Changing a nanobody against a JAB domain-containing protein

The target is a JAB domain-containing protein, or possibly one domain of it: MDSARALELPGDALPRLARLRRLRKETLVAVLLDHGLRPTRVATIAVGEAAHVAATPREVFCLALRSGALALLIAHNHPSGDPRPSLMDIRVTERLIRAGEILGVEVVDHLIVARHDWYSFRTHGCWPPASTNRM

The starting nanobody, numbered sequentially along its chain, is: QVQLVESGGGLVQAGDSLRLSCAASGLFLPAYIMGWFRQAPGREREFVASISRSGSTTYGTDSVKGRFAISRDNAKNTMYLQMNSLKPEDTAVYYCAARRGSDSSGEYLYWGQGTQVTVSS

All the structures and binding outcomes here are computed, and none has been measured.

We begin with Pro30Tyr/Tyr32Ile/Gly101Arg/Leu109Asp. In the nanobody's CDR1, Pro30 rests on the target's Val108 and Arg122, and Tyr32 grazes its Leu9, while the two CDR3 residues make no lasting contact. The combination is predicted to be very harmful. The model cannot place this variant reliably, so we have no new contacts to read, and the starting design remains the parent.

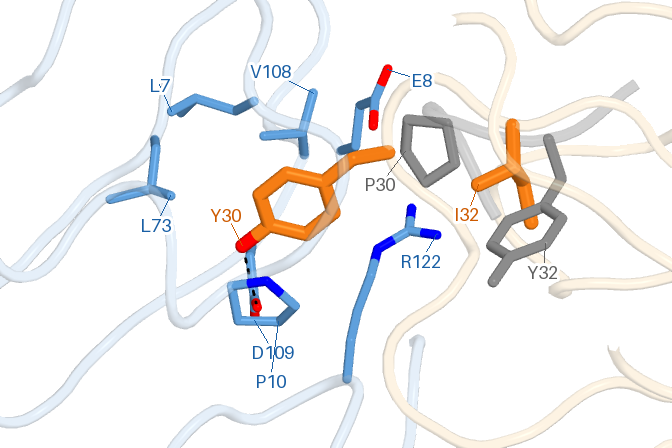
Pro30Tyr and Tyr32Ile near target Glu8, Val108 and Arg122, with old side chains in gray, new ones in orange and target residues in blue. Each close-up shows one of several predicted models, with close polar atoms joined by dashes; the discussion ignores those that don't recur across predictions.

Next comes Gly26Glu/Phe28Glu/Pro30Asn/Tyr32Ser, all in CDR1. Gly26 brushes target Arg122 and Thr123, and Phe28 lies against Glu8, Leu9, Pro10, Val108, Asp109 and Arg122. Pro30 and Tyr32 sit as before. We expect a much weaker binder, and its position on the target is uncertain. Putting a carboxylate in a partly greasy site flanked by acids is a plausible cause, though the other changes may contribute.

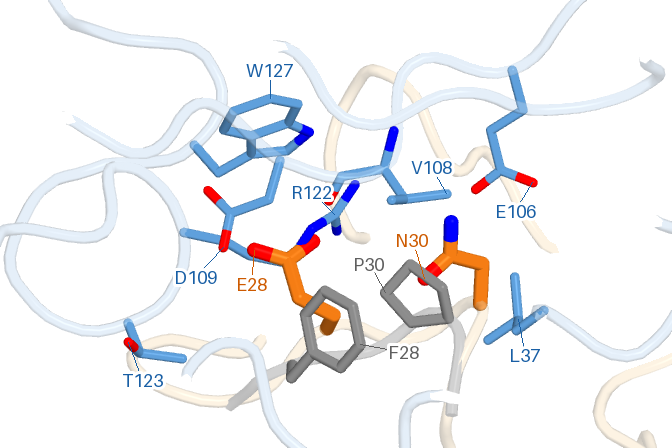
Phe28Glu and Pro30Asn, laid onto the parent's pose, near target Val108, Asp109 and Arg122.

Now take Phe28Ile/Leu29Phe/Pro30Ser/Tyr32Phe. Here Phe28 and Pro30 share target Val108 and Arg122, while Leu29 skims Arg122 and Tyr32 skims Leu9. This set is predicted to improve binding greatly, and it becomes the parent.

Ile28 nestles against target Leu7, Glu8, Leu9 and Val108, and its backbone hydrogen-bonds to that of Glu8. Ser30 hydrogen-bonds to Glu106, Phe32 leans on Glu8, and Phe29 still only skims Arg122. Elsewhere, the backbones of nanobody Gly26 and Leu27 gain hydrogen bonds to Arg122, and Arg53 in CDR2 gains one to the backbone of target His35. In the framework, Asn74 lets go of target Glu106, and Asp73 no longer sits near the like charge of Glu101. The loop seems to seat better as a whole, and we cannot credit any one change.

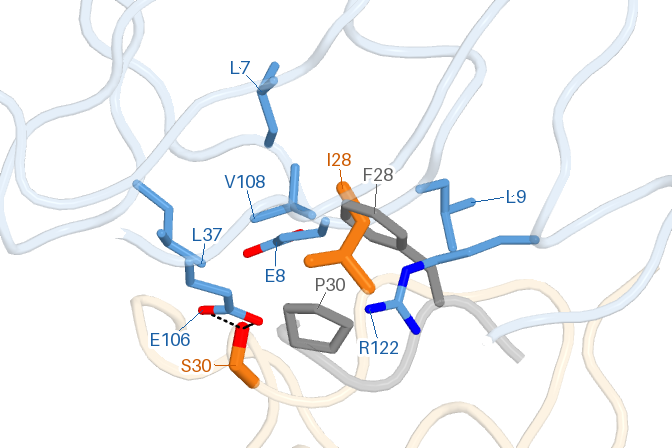
Phe28Ile and Pro30Ser with target Leu7, Glu8, Leu9, Glu106 and Val108.

On this parent we try Ile28Phe/Ser30Tyr/Phe32Ile/Gly101Arg. Ile28 lies along target Leu7 to Leu9 and Val108, Ser30 bonds to Glu106, and Phe32 and, faintly, Gly101 touch Glu8. The result is predicted to impair binding severely.

Yet Phe28 spreads across more of the target, Tyr30 keeps a bond to Glu106, and nanobody Arg100 gains a salt bridge to Asp12. Against that, Ile32 loses contact, and Arg101, whose backbone bonds to Glu8, comes close to the target's positive Arg38. The backbone bonds from nanobody residues 26 and 27 to Arg122 also disappear. Those costs may outweigh the extra packing.

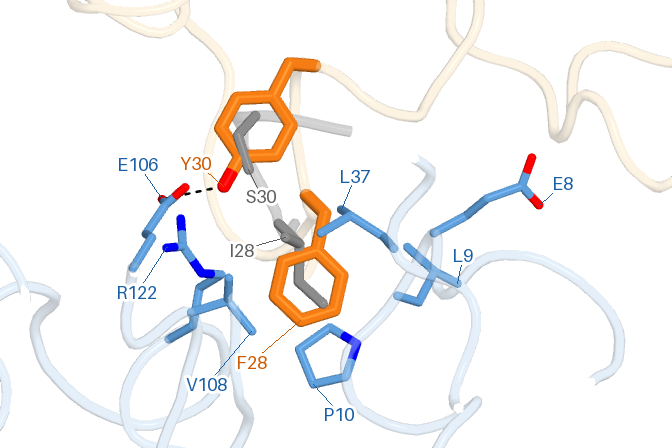
Ile28Phe and Ser30Tyr among target Glu8, Leu37, Glu106, Val108 and Arg122.

Ser30Glu replaces the small hydroxyl side chain that bonds to target Glu106. This change is predicted to be harmful. Glu30 forms a salt bridge with target Arg122, but it also presses its negative charge against Glu106, and nanobody Arg53 slips off Leu37. Trading a hydrogen bond for repulsion probably costs more than the salt bridge returns.

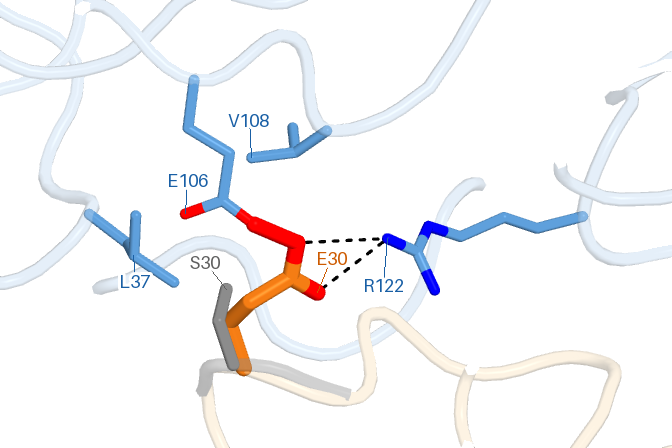
Ser30Glu with target Leu37, Glu106, Val108 and Arg122.

Over in CDR3, Tyr110Leu alters a residue that only brushes target Leu9. The variant is expected to be a weaker binder. Leu110 makes no lasting contact with the target, but so small a difference does little to explain the result.

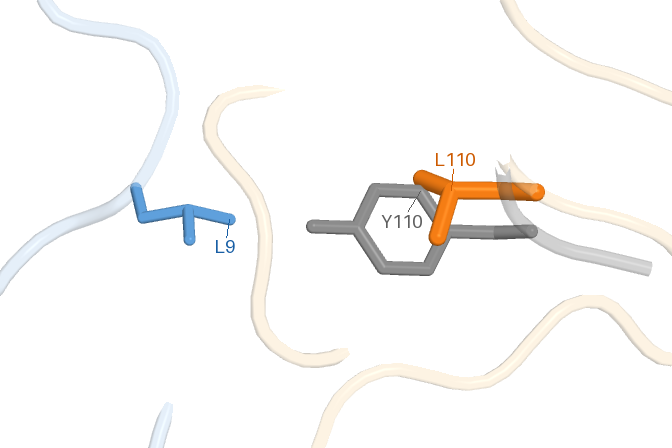
Tyr110Leu and target Leu9.

Leu27Gly/Phe32Met/Arg53Gly/Arg100Ala spans all three CDRs. The backbone of Leu27 bonds to target Arg122, Phe32 rests on Glu8, Arg53 holds the His35 backbone and Leu37, and Arg100 makes a salt bridge with Glu8. Together these changes are predicted to be very harmful, and no dependable model of the complex emerges. Both arginines' interactions are removed at once, and the glycines may loosen the loops, so the blame cannot be divided.

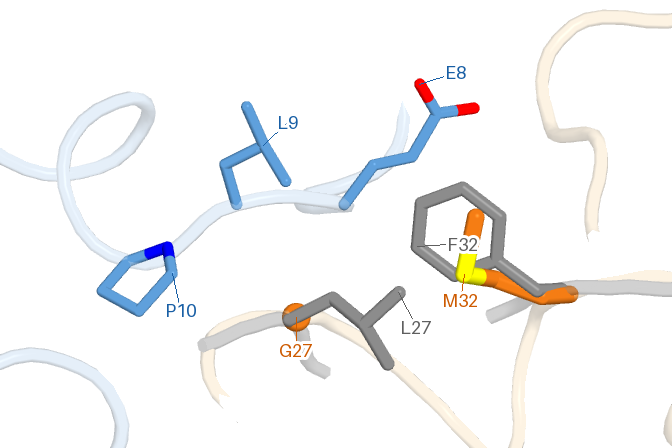
Leu27Gly and Phe32Met, laid onto the parent's pose, beside target Glu8, Leu9 and Pro10.

With Gly26Arg, we add a side chain where the nanobody's backbone bonds to the backbone of target Arg122. The change is predicted to be helpful, and we carry it forward into a new parent. Arg26 lies against target Thr123 and hydrogen-bonds to its backbone, in place of the earlier bond. Its long side chain likely picks up surface that glycine cannot reach.

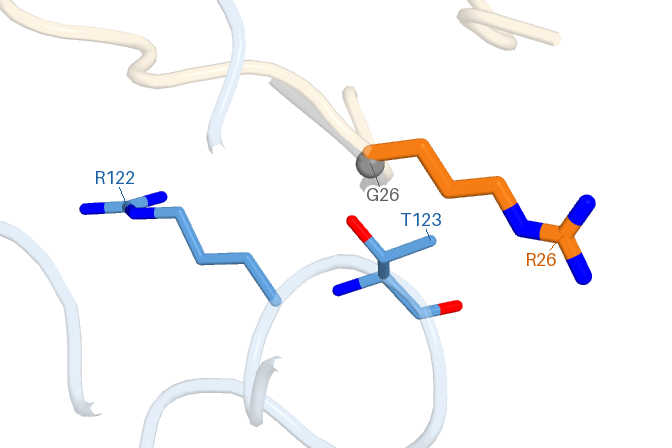
Gly26Arg beside target Arg122 and Thr123.

Ile28Leu swaps isomers at the residue that touches target Leu7, Glu8, Leu9 and Val108 and pairs with the Glu8 backbone. It is predicted to impair binding sharply, and the model no longer settles on a trustworthy pose. The two side chains are similar in size and greasiness, but isoleucine branches closer to the backbone. We can infer that shape matters here, beyond hydrophobicity alone.

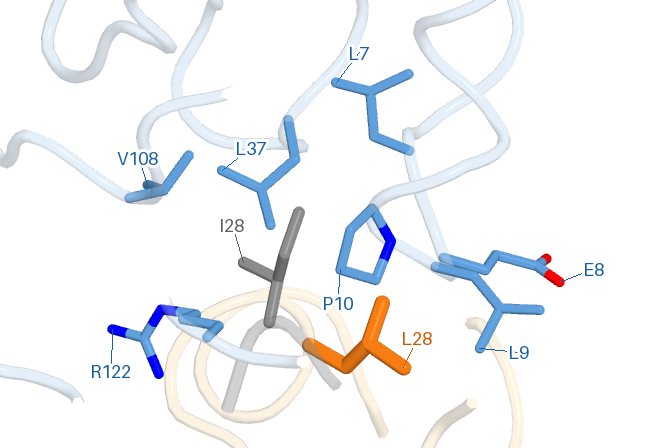
Ile28Leu with target Leu7, Glu8, Leu9 and Val108.

Consider Arg100Leu. In the parent, this CDR3 arginine lies against target Glu8 and forms a salt bridge with it, although the positive Arg5 is also nearby. We expect a far weaker binder, with no clear placement on the target. Leucine cannot pair with a carboxylate, which suggests that the salt bridge is worth more than any relief from Arg5.

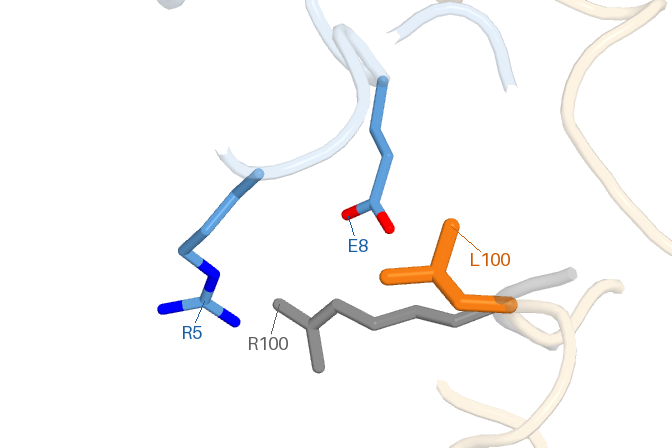
Arg100Leu, laid onto the parent's pose, with target Arg5 and Glu8.

In Arg26Leu/Ile28Trp/Ala31Met/Arg100Ser, the outgoing Arg26 holds target Thr123, Ile28 fills its site by Leu7 and Val108, and Ala31 and Arg100 both meet Glu8. A large impairment of binding is predicted, and the pose is unreliable. Losing the salt bridge could be enough, but the bulk of tryptophan and methionine may also crowd the interface.

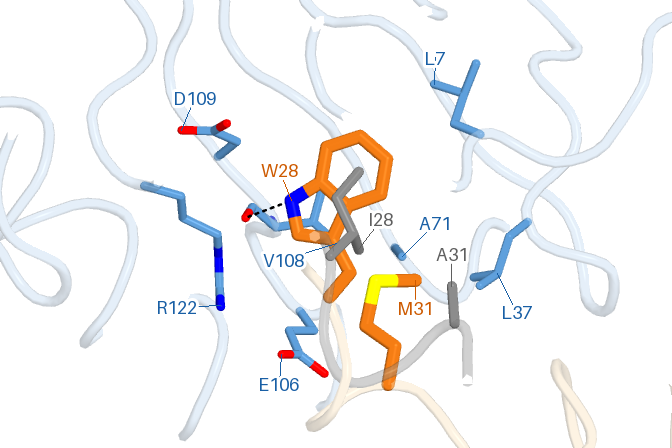
Ile28Trp and Ala31Met near target Leu7, Leu37, Val108 and Arg122.

Arg26His/Phe29Glu/Ser30Leu/Ala31Ile stays within CDR1. Arg26 and Ser30 supply hydrogen bonds to target Thr123 and Glu106, Phe29 grazes Arg122, and Ala31 touches Glu8. This variant is expected to be a much weaker binder, and we get no credible view of its contacts. Leucine cannot replace serine's hydroxyl, and a charge at position 29 might unsettle the loop, but neither change is tested alone.

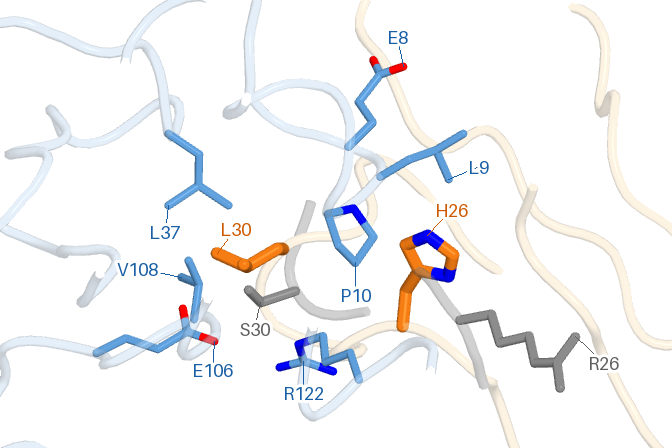
Ser30Leu and Arg26His, laid onto the parent's pose, near target Glu8, Glu106 and Arg122.

We turn to Arg26Tyr/Leu27Ile/Ala31Val/Arg53Phe. The two arginines bond to the target's backbone at Thr123 and His35, the Leu27 backbone bonds to Arg122, and Ala31 sits on Glu8. The prediction is that these changes are very harmful. Where the variant would sit is unclear, though aromatic rings may be poor substitutes for flexible hydrogen-bond donors.

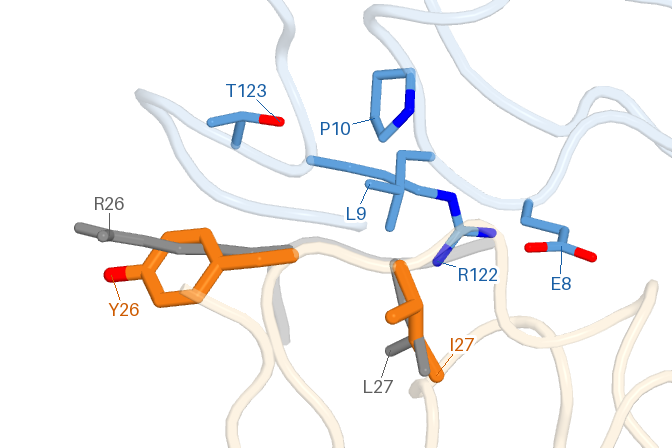
Arg26Tyr and Leu27Ile near target Leu9, Arg122 and Thr123.

Leu27Ile/Ile28Tyr/Ala31Pro/Arg53His again involves the residues meeting target Arg122, the stretch from Leu7 to Leu9, and His35 with Leu37. It is predicted to impair binding heavily.

Tyr28 keeps the backbone pairing with Glu8, reaches target Leu73 and hydrogen-bonds to Asp109. However, Ile27 gives up the Arg122 bond and rests on Leu9, and Pro31 touches Leu37 instead of Glu8. His53 contacts His35 without a hydrogen bond, and framework Asn77 loses its bond to the backbone of target Trp127. As with phenylalanine earlier, wider contact at position 28 seems not to repay the bonds lost elsewhere.

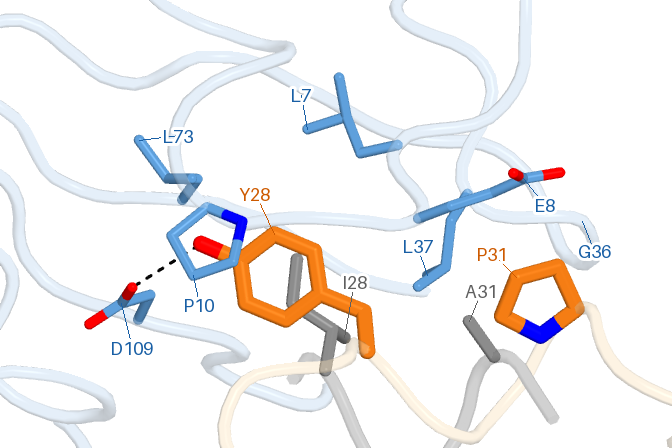
Ile28Tyr and Ala31Pro among target Leu7, Glu8, Leu37, Leu73 and Asp109.

Arg100Asn puts a short, neutral, polar residue in place of the arginine paired with target Glu8. A far weaker binder is expected. Asn100 makes no lasting contact, and the nanobody shifts on the target. Taken with the leucine result, this suggests that the position needs arginine's charge and reach.

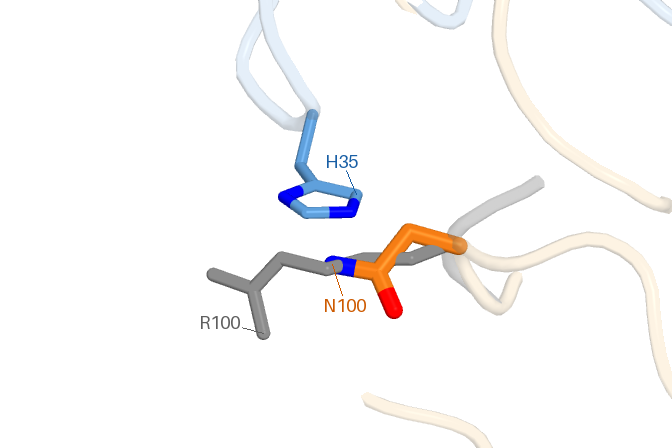
Arg100Asn, with the old binder laid onto the new pose, and target His35.

The best design overall carries Gly26Arg/Phe28Ile/Leu29Phe/Pro30Ser/Tyr32Phe. It is expected to be a much stronger binder than the start, and its interface is modelled with confidence.

Its sequence is: QVQLVESGGGLVQAGDSLRLSCAASRLIFSAFIMGWFRQAPGREREFVASISRSGSTTYGTDSVKGRFAISRDNAKNTMYLQMNSLKPEDTAVYYCAARRGSDSSGEYLYWGQGTQVTVSS

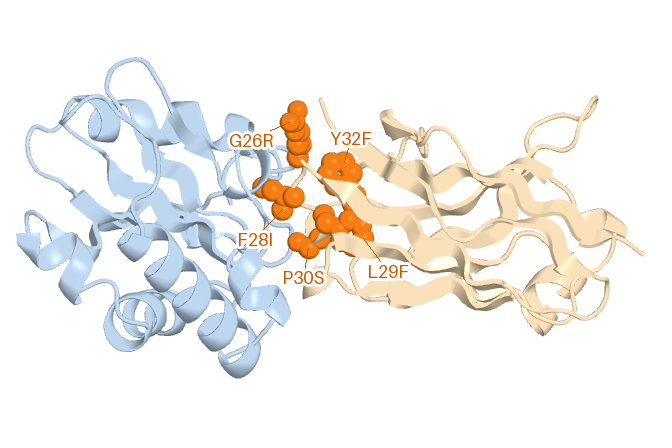
The whole final complex, with the target in pale blue, the nanobody in pale orange and side chains that differ from the start as orange spheres.

So what does this target want? The predictions favor a CDR1 that lies along target Leu7 to Leu9, with isoleucine at nanobody position 28 reaching Val108 and pairing backbones with Glu8. They favor arginine at 100 for the salt bridge to Glu8, arginine at 26 against Thr123, and a neutral hydrogen-bonding serine at 30 facing Glu106. Tyrosine is preferred to leucine at 110, for unclear reasons.

The favored design also has Ala31 and Phe32 on target Glu8, Arg53 on His35 and Leu37, the Leu27 backbone on Arg122, and Asn77 on Arg122 and Trp127, though none of these is tested alone. The predictions argue against an acid at 30, a neutral residue at 100 and even leucine at 28. Aromatics at 28 appear only in poorer designs, always alongside other differences, and they caution us that touching more of this target need not mean better predicted binding.